# Nanobody edits against a Bacillales DUF4440 domain-containing protein

The target is a DUF4440 domain-containing protein from Bacillales, possibly one domain of a longer chain.

Target sequence: MENESAALKKHLCQLEQMLLKPEIRSSPKEPEKLLADDFFEFGSSGVDEGGLNIRKMTLYDFKIHPLSENAVLPTFRVKDETRRQDTLRSSIWKFCDGRWQMFFHQGTLIKS

Starting nanobody, numbered sequentially along the chain: EVQLVESGGGLVQAGGSLRLSCVASGISLDGSFNAWYRQPPGNERDWVATIGDGFISYADSVKGRFTVSRDNAKNTLYLQMNSLEPEDTATYYCWDQYNMIWGQGTLVTVSS

In silico complex, binder last:
């Protein structure tokens, strides 16, 4: 078993930060498989998740929690400066078809 | 301009060896996850091997025969293919997860 925890943490943190950026999400790059074919998520706010806009969001307190050789649970916080809201986030990433893919994402509002 | 360029493909007899190279331009492979995929004639693209810092994984069909490596000084990904079989005949593609880009491929033909 290879020790890859620190490198994987850095890699998944970078991928999570990319997914927060609207310009990255709107750029059609082939192939852009950061999300699994059966990806799903639960929203964290009462705001329409389909209404994407430019928001200033900062990711911090990033940690990974290995679930298996091929599945990892990152947890982190997102500060949304536009809406002045913080959320706790979790994702499940799986190593499938030769790459890390996000299978699940969920956010929970933190009341300030 | 960002690109990945594969080379080293060709015609080889069963039991032979080939070494493929993938040179990156406009990006650094260091710190990313990189992979080799292959597409046999008339079939879907299949995963072959993935390398990241402290991480190496192979498809079962190539374990023990293929070795993936990366030379940071040359910004180049390699695939050493030994004990080649006719079933290894395919176009081999290089891939970078962080930038979500593919090379154009190099054809490997293994004759019996």
């Amino acid at each position: 078993m290879e020790n890859e925890s620190a490198a994987l943490k850095k890699h998944l943190c970078q991928l999570e930060q990319m997914l927060l950026k609207p310009e990255i999400r709107s750029s059609p790059k082939e192939p852009e498989k950061l999300l699994a074919d059966d990806f799903f998520e639960f929203g964290s706010s009462g705001v329409d998740e389909g209404g994407l806009n430019i928001r200033k969001m900062t990711l911090y307190d990033f940690k990974i929690h290995p679930l298996s050789e091929n599945a990892v649970l990152p947890t982190f916080r997102v500060k949304d400066e536009t809406r002045r809201q913080d959320t706790l986030r979790s994702s499940i990433w799986k190593f499938c078809d030769g790459r890390w893919q996000m299978f699940f994402h969920q956010g929970t509002l933190i009341k300030s | 301009e960002v690109q990945l360029v594969e080379s080293g493909g060709g015609l080889v007899q069963a039991g032979g060896s080939l070494r493929l190279s993938c040179v990156a331009s406009g990006i650094s492979l260091d710190g990313s996850f990189n992979a080799w995929y292959r597409q046999p004639p008339g079939n879907e693209r299949d995963w072959v091997a993935t390398i990241g810092d402290g991480f190496i994984s192979y498809a079962d069909s190539v374990k023990g025969r293929f070795t993936v490596s990366r030379d940071n000084a040359k910004n180049t990904l390699y695939l050493q293919m030994n004990s080649l079989e006719p079933e290894d005949t395919a176009t081999y593609y290089c891939w970078d997860q962080y930038n979500m880009i593919w090379g154009q491929g190099t054809l490997v033909t293994v004759s019996s």

Nothing here has been measured in a lab: the structures are computed, and each effect is called from how a structure prediction model scores the interface.

## 1. S57R and M100D

Two edits go in together, S57R in CDR2 and M100D in CDR3, and the pair is expected to enhance affinity. It becomes the running best. Ser57 only packs against the target's Phe95. Arg57 keeps that contact and adds hydrogen bonds to Asn70 and to the backbone of Glu69. Met100 sits against the target's Met18, Glu32 and Leu34, whereas Asp100 forms a salt bridge with Lys33. A likely reason is that both new side chains bring charge or polarity that the target can answer, though the round can't say which edit matters more.

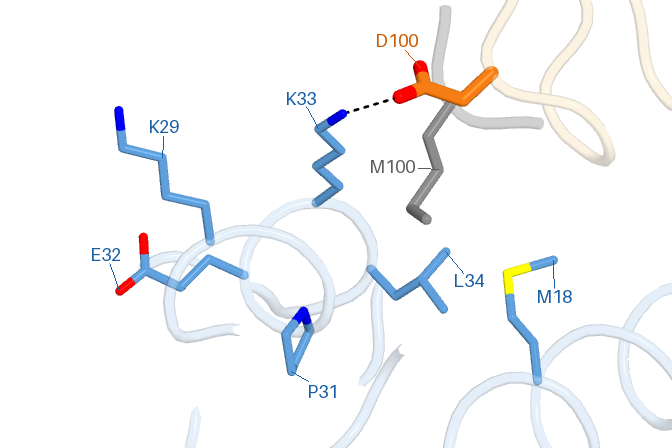
Close-up of M100D, with the old side chain in gray, the new one in orange and target residues including Met18, Lys33 and Leu34 in blue. Throughout, dashed lines are the polar contacts of just the one model drawn; the discussion ignores those that don't recur across predictions.

## 2. Y98T

This round changes one CDR3 residue, Y98T, and the model sees almost no difference. The running best stays as it is. Tyr98 lies against the target's Gln14 and Met18. Thr98 gives up both contacts but hydrogen-bonds to His11. Perhaps the new polar contact makes up for the lost packing, which would suggest that this position is not tightly constrained.

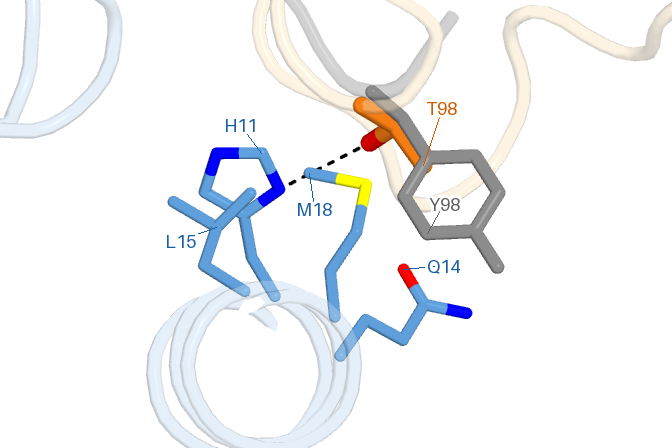
Close-up of Y98T beside the target's His11, Gln14, Leu15 and Met18.

## 3. F33T and T50H

F33T in CDR1 is paired with T50H in CDR2, and the result scores far below the running best, which is kept. Before the change, Phe33 packs on the target's Leu8, His11 and Trp100, while Thr50 touches Phe95 and hydrogen-bonds to the backbone of Gly98. Afterwards the model can't place the binder with confidence, so there are no new contacts to read. The loss of an aromatic ring and the arrival of a bulkier side chain at 50 could each contribute, and the round doesn't separate them.

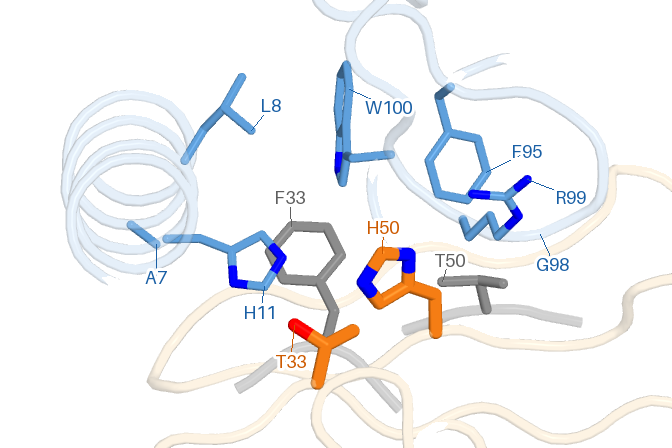
Close-up of F33T and T50H near the target's His11, Phe95, Gly98 and Trp100.

## 4. G52I

A single CDR2 edit, G52I, makes the design more likely to bind, by the model, and it is carried forward. Gly52 has no steady contact with the target, while Ile52 packs on His11. The surroundings adjust too: Arg57 trades its hydrogen bond to Asn70 for a salt bridge with Glu4, and Phe33 now touches Arg99 instead of Trp100. The simplest inference is that a greasy side chain covers surface that glycine leaves bare.

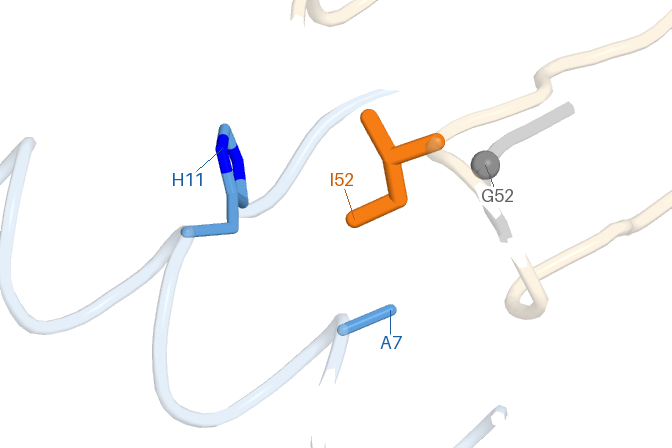
Close-up of G52I beside the target's Ala7 and His11.

## 5. T50L

With T50L as the only edit, the predicted affinity falls sharply, and the running best is unchanged. Thr50 combines packing on the target's Phe95 with a hydrogen bond to the backbone of Gly98. Leu50 leaves the model without a trustworthy placement. Leucine is larger than threonine and cannot make that hydrogen bond, and either fact may explain the drop.

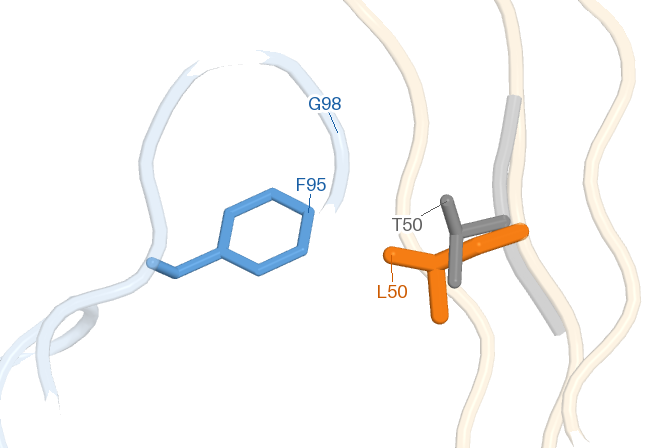
Close-up of T50L beside the target's Phe95 and Gly98.

## 6. F33T, I52K, G54D and F55W

Four edits arrive at once: F33T in CDR1, with I52K, G54D and F55W in CDR2. The model puts this version far less likely to bind, so the running best stands. In that design Phe33 packs on the target's His11 and Arg99, Ile52 on His11, and Phe55 on Glu4, Phe95 and Trp100, while Gly54 makes only slight contact. No reliable pose survives the change. Losing greasy contacts at 33 and 52 is a plausible cause, but four simultaneous edits allow no finer verdict.

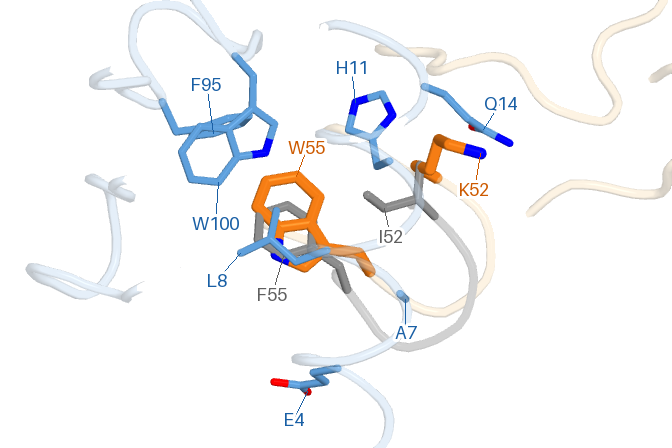
Close-up of I52K and F55W near the target's Glu4, His11, Phe95 and Trp100.

## 7. I52L

Here Ile52 is swapped for its close relative, I52L, and the score is about level with the running best, which is kept. Leu52 still packs on the target's His11 and adds Ala7. Nearby, Phe33 regains Trp100 while Tyr98 lets go of Gln14. Isoleucine and leucine are similar in size and equally greasy, which fits the flat result.

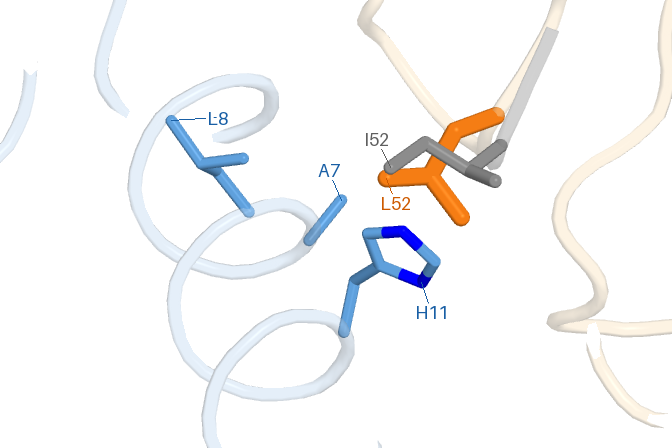
Close-up of I52L beside the target's Ala7, Leu8 and His11.

## 8. T50L and R57H

T50L returns, now joined by R57H, also in CDR2. The pair is expected to reduce affinity severely, and the running best does not change. Arg57 starts with a salt bridge to the target's Glu4 and packing on Phe95, and Thr50 with its contacts to Phe95 and Gly98. Again the model finds no dependable pose. T50L alone already does this much harm in round 5, so the result says little about histidine at 57.

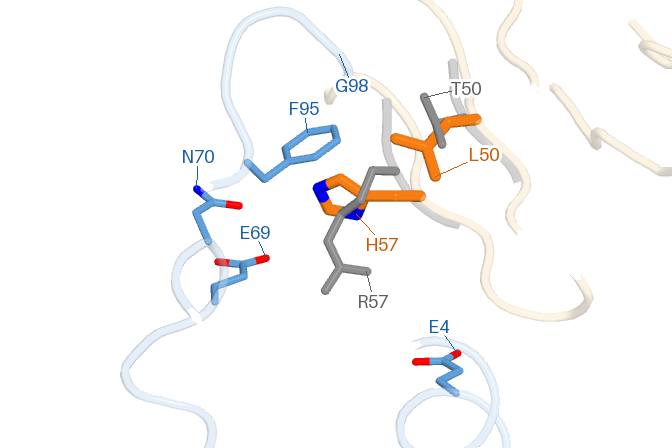
Close-up of T50L and R57H near the target's Glu4, Glu69, Phe95 and Gly98.

## 9. F33T and F55L

This round removes two aromatic rings, through F33T and F55L, and the design scores below the running best, which is retained. Thr33 only grazes the target's His11, where Phe33 packs on both His11 and Arg99. Leu55 holds on to Glu4 and gains Ala7 and Leu8, but loses Phe95 and Trp100. Arg57 also swaps its salt bridge with Glu4 for a hydrogen bond to Asn70. Less aromatic surface against this patch is a reasonable explanation, shared between the two edits.

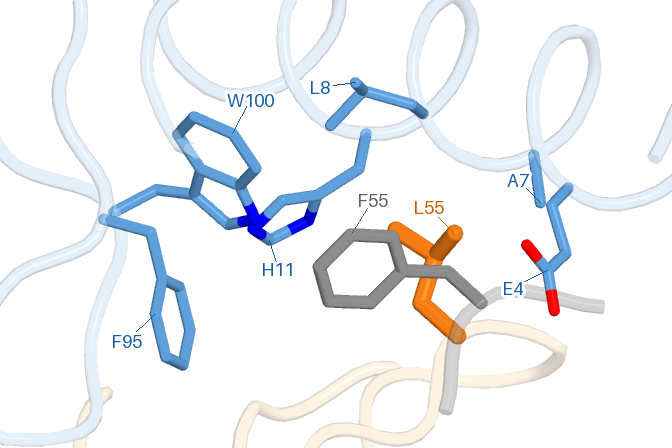
Close-up of F55L near the target's Glu4, Leu8, Phe95 and Trp100.

## 10. T50N and Y98R

T50N in CDR2 comes with Y98R in CDR3, and the combination scores far below the running best, which remains in place. Asn50 still packs on the target's Phe95 but loses the hydrogen bond to Gly98's backbone. Arg98 keeps Gln14 and drops His11. Phe33 gains Phe95 and Trp100, while Phe55 loses both. The missing hydrogen bond at 50 may matter, yet these mixed contacts don't fully explain so large a fall.

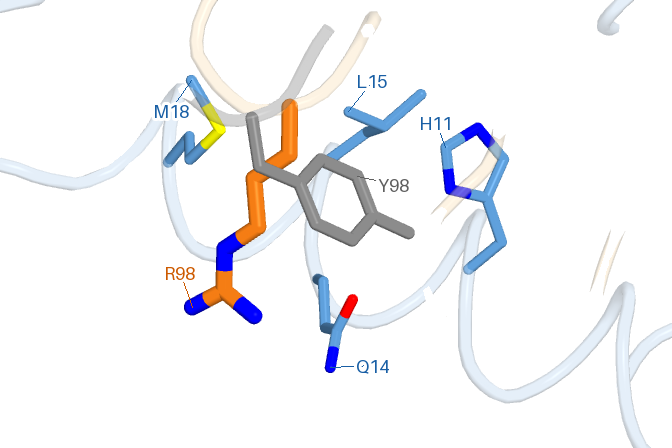
Close-up of Y98R beside the target's His11, Gln14, Leu15 and Met18.

## 11. F33Q and Q97H

F33Q in CDR1 and Q97H in CDR3 are tested together, and the model calls the result less likely to bind. The running best carries on. Gln33 stays against the target's Arg99 and hydrogen-bonds to the backbone of Trp100, but loses His11. His97 replaces faint contacts with a hydrogen bond to Lys33's backbone. New hydrogen bonds evidently don't rescue the score, perhaps because glutamine lacks phenylalanine's ring.

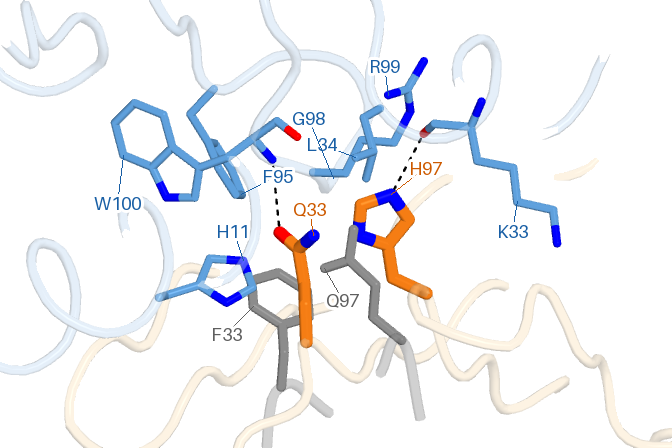
Close-up of F33Q and Q97H near the target's His11, Lys33, Arg99 and Trp100.

## 12. F33Y and F55Y

Both phenylalanines become tyrosines, F33Y in CDR1 and F55Y in CDR2, and the pair is expected to enhance affinity. It is the new running best. Tyr33 keeps the target's His11 and Arg99, adds Trp100, and hydrogen-bonds to the backbone of Gly98. Tyr55 keeps Trp100 and picks up Leu8, while giving up Glu4 and Phe95. Tyrosine retains the aromatic ring and adds a polar hydroxyl, which suits the new bond at 33. The credit still belongs to the pair.

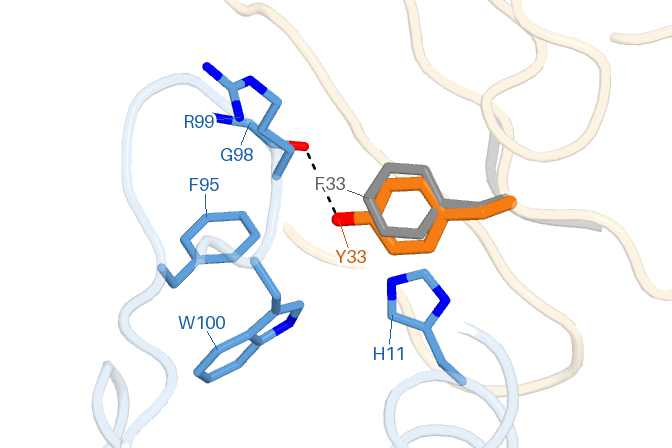
Close-up of F33Y near the target's His11, Gly98, Arg99 and Trp100.

## 13. Y33F and Y98L

Y33F restores the earlier phenylalanine in CDR1, and Y98L enters CDR3 beside it. This version scores below the running best and is not carried forward. Phe33 holds its packing on the target's His11, Arg99 and Trp100 but loses the hydrogen bond to Gly98. Leu98 keeps Gln14 and loses His11. Asp53's salt bridge with Lys10 also disappears. Fewer polar contacts could account for the drop, although Gln97 gains a hydrogen bond to His11.

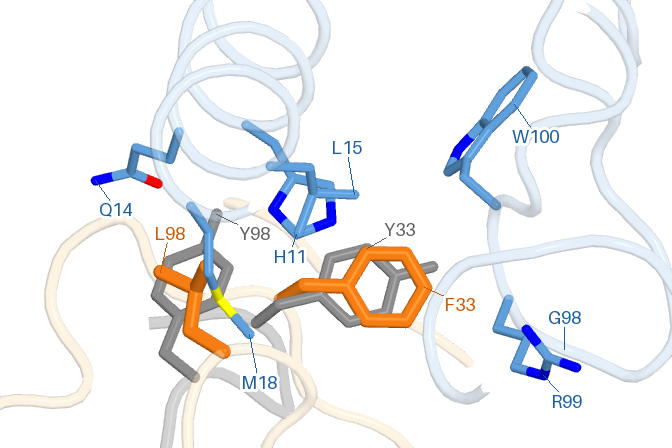
Close-up of Y33F and Y98L near the target's His11, Gln14, Gly98 and Trp100.

## 14. Y33G and D53T

Y33G empties the CDR1 position while D53T removes a charge from CDR2, and the model expects weaker binding. The running best is untouched. Gly33 barely reaches the target's His11, having lost Arg99, Trp100 and the bond to Gly98. Thr53 can't replace aspartate's salt bridge with Lys10 and makes only slight contact with Ala7. The loss of a ring and of a charge pair both fit the result, and neither can be singled out.

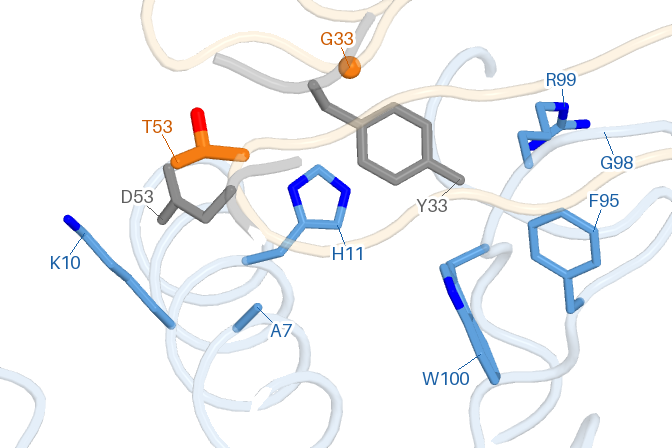
Close-up of Y33G and D53T near the target's Lys10, His11, Arg99 and Trp100.

## 15. Y55L and Y98F

Y55L in CDR2 is combined with Y98F in CDR3, and predicted affinity goes down. The running best is kept. Leu55 stays on the target's Leu8 and gains Glu4 but loses Trp100. Phe98 moves to Met18, leaving Gln14 and the hydrogen bond to His11, a bond phenylalanine's side chain can't make. Lost aromatic contact at 55 may add to this, but the shares are unknown.

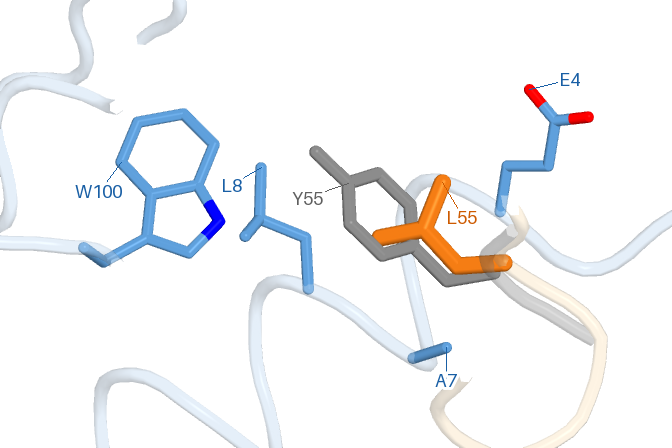
Close-up of Y55L near the target's Glu4, Ala7, Leu8 and Trp100.

## 16. G31Y, Y33L, Y55T and R57M

Four edits span two loops: G31Y and Y33L in CDR1, Y55T and R57M in CDR2. Together they score far below the running best, which holds. Tyr31 packs on the target's Lys10, and Leu33 keeps its three packing partners but not the hydrogen bond to Gly98. Thr55 scarcely touches Glu4. Met57 retains Phe95 but loses the bonds to Glu69 and Asn70, as an uncharged, greasy side chain would. The fall may reflect several of these losses at once.

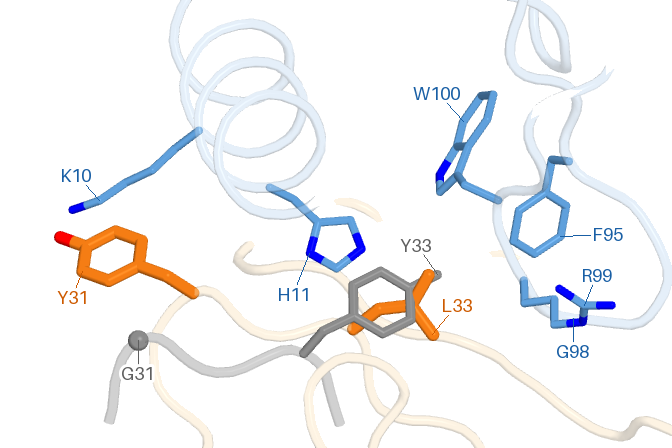
Close-up of G31Y and Y33L near the target's Lys10, His11, Arg99 and Trp100.

## 17. G31R, Y33F, T50S and Y98L

This round brings back Y33F and Y98L and adds G31R in CDR1 and T50S in CDR2. By the model, the four-edit version is more likely to bind, and it takes over as the running best. Arg31 packs on the target's Ala7. Ser50 keeps the hydrogen bond to Gly98's backbone and packs on Phe95. Phe33 adds Phe95 to its partners, and Ile52 spreads onto Glu2, Ala7 and Leu8. Since Y33F and Y98L score lower by themselves in round 13, the gain seems to depend on G31R, T50S or both. Serine's small size and hydroxyl suit position 50.

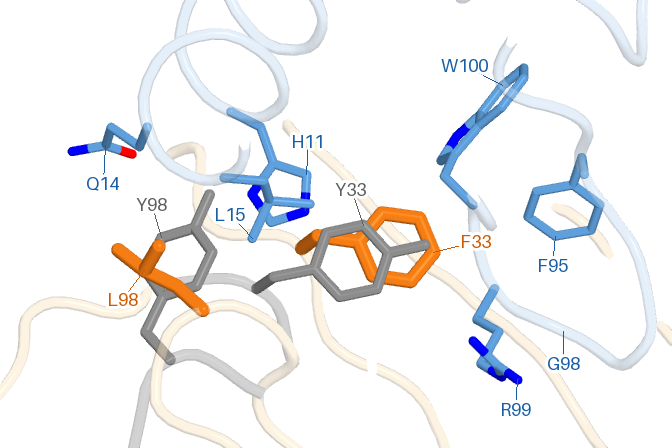
Close-up of Y33F and Y98L near the target's His11, Gln14, Phe95 and Trp100.

## 18. F33W and R57I

F33W enlarges the CDR1 ring as R57I removes the CDR2 charge, and affinity is expected to drop heavily. The running best remains. Phe33 starts out packed on the target's His11, Phe95, Arg99 and Trp100. Arg57 has a salt bridge with Glu2, hydrogen bonds to Asn70 and Glu69's backbone, and packing on Phe95. The model offers no reliable pose for the variant. Isoleucine cannot replace arginine's charge, and tryptophan may be too large, but the two effects are not separated.

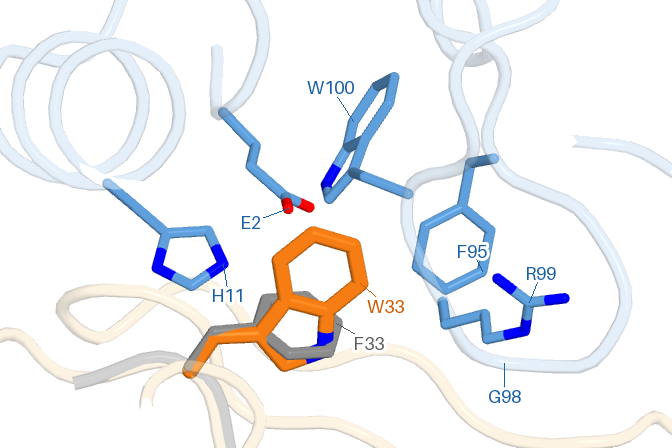
Close-up of F33W, laid onto the earlier design's pose, near the target's His11, Phe95, Arg99 and Trp100.

## 19. F33P

F33P stands alone in CDR1, and it scores far below the running best, which is kept. Pro33 holds only the target's His11, losing Phe95, Arg99 and Trp100. The whole pose shifts: Tyr55 gains Glu4, Leu8 and Trp100, while Ser50 loses Phe95 and Ile52 loses Glu2 and Ala7. Proline has no aromatic ring, which probably explains much of the lost contact.

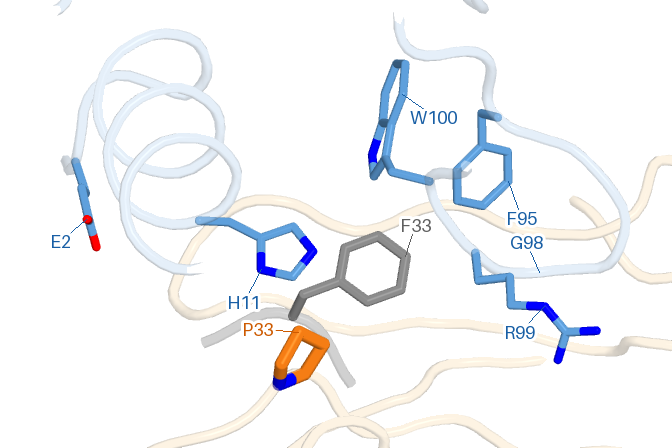
Close-up of F33P near the target's His11, Phe95, Arg99 and Trp100.

## The overall best

The design from round 17 finishes on top, and the model scores it far above the starting nanobody, with a confidently predicted interface.

Final sequence: EVQLVESGGGLVQAGGSLRLSCVASGISLDRSFNAWYRQPPGNERDWVASIIDGYIRYADSVKGRFTVSRDNAKNTLYLQMNSLEPEDTATYYCWDQLNDIWGQGTLVTVSS

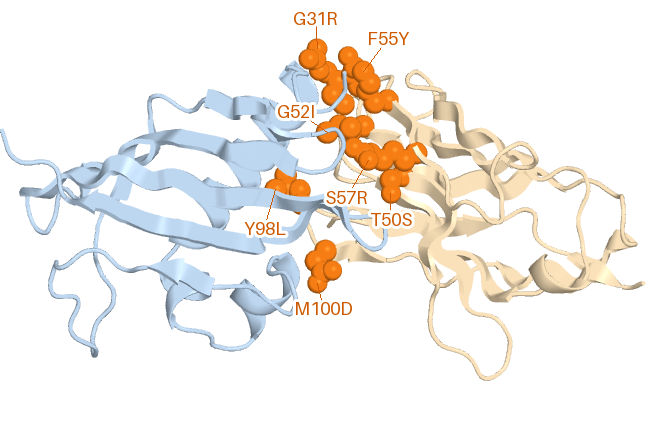
The whole final complex, with the target in pale blue, the binder in pale orange and the side chains that differ from the start as orange spheres.

## What this target wants from a binder

The predictions favor an aromatic side chain at binder position 33, set against the target's His11, Arg99 and Trp100. Phenylalanine and tyrosine both appear in leading designs. Proline fails alone, while threonine, glutamine, glycine, leucine and tryptophan all fail in company with other edits.

Position 50 favors a small side chain with a hydroxyl, threonine or serine, that can reach Gly98's backbone beside Phe95. Leucine is clearly unfavorable there, and histidine and asparagine appear only in losing pairs. Position 52 favors a greasy side chain: isoleucine beats glycine, leucine matches it, and lysine is seen only in a failed group.

At 55, phenylalanine or tyrosine looks safest, though every test there is mixed. Arginine at 57 and aspartate at 100 arrive together, and their predicted partners make chemical sense: Glu2, Glu69 and Asn70 for the arginine, Lys33 for the aspartate. Replacing Arg57 never helps, but always alongside other edits. Position 98 is more forgiving, and the value of Arg31 remains unproven on its own.

The main things to avoid are bulk at 50 and the loss of the ring at 33.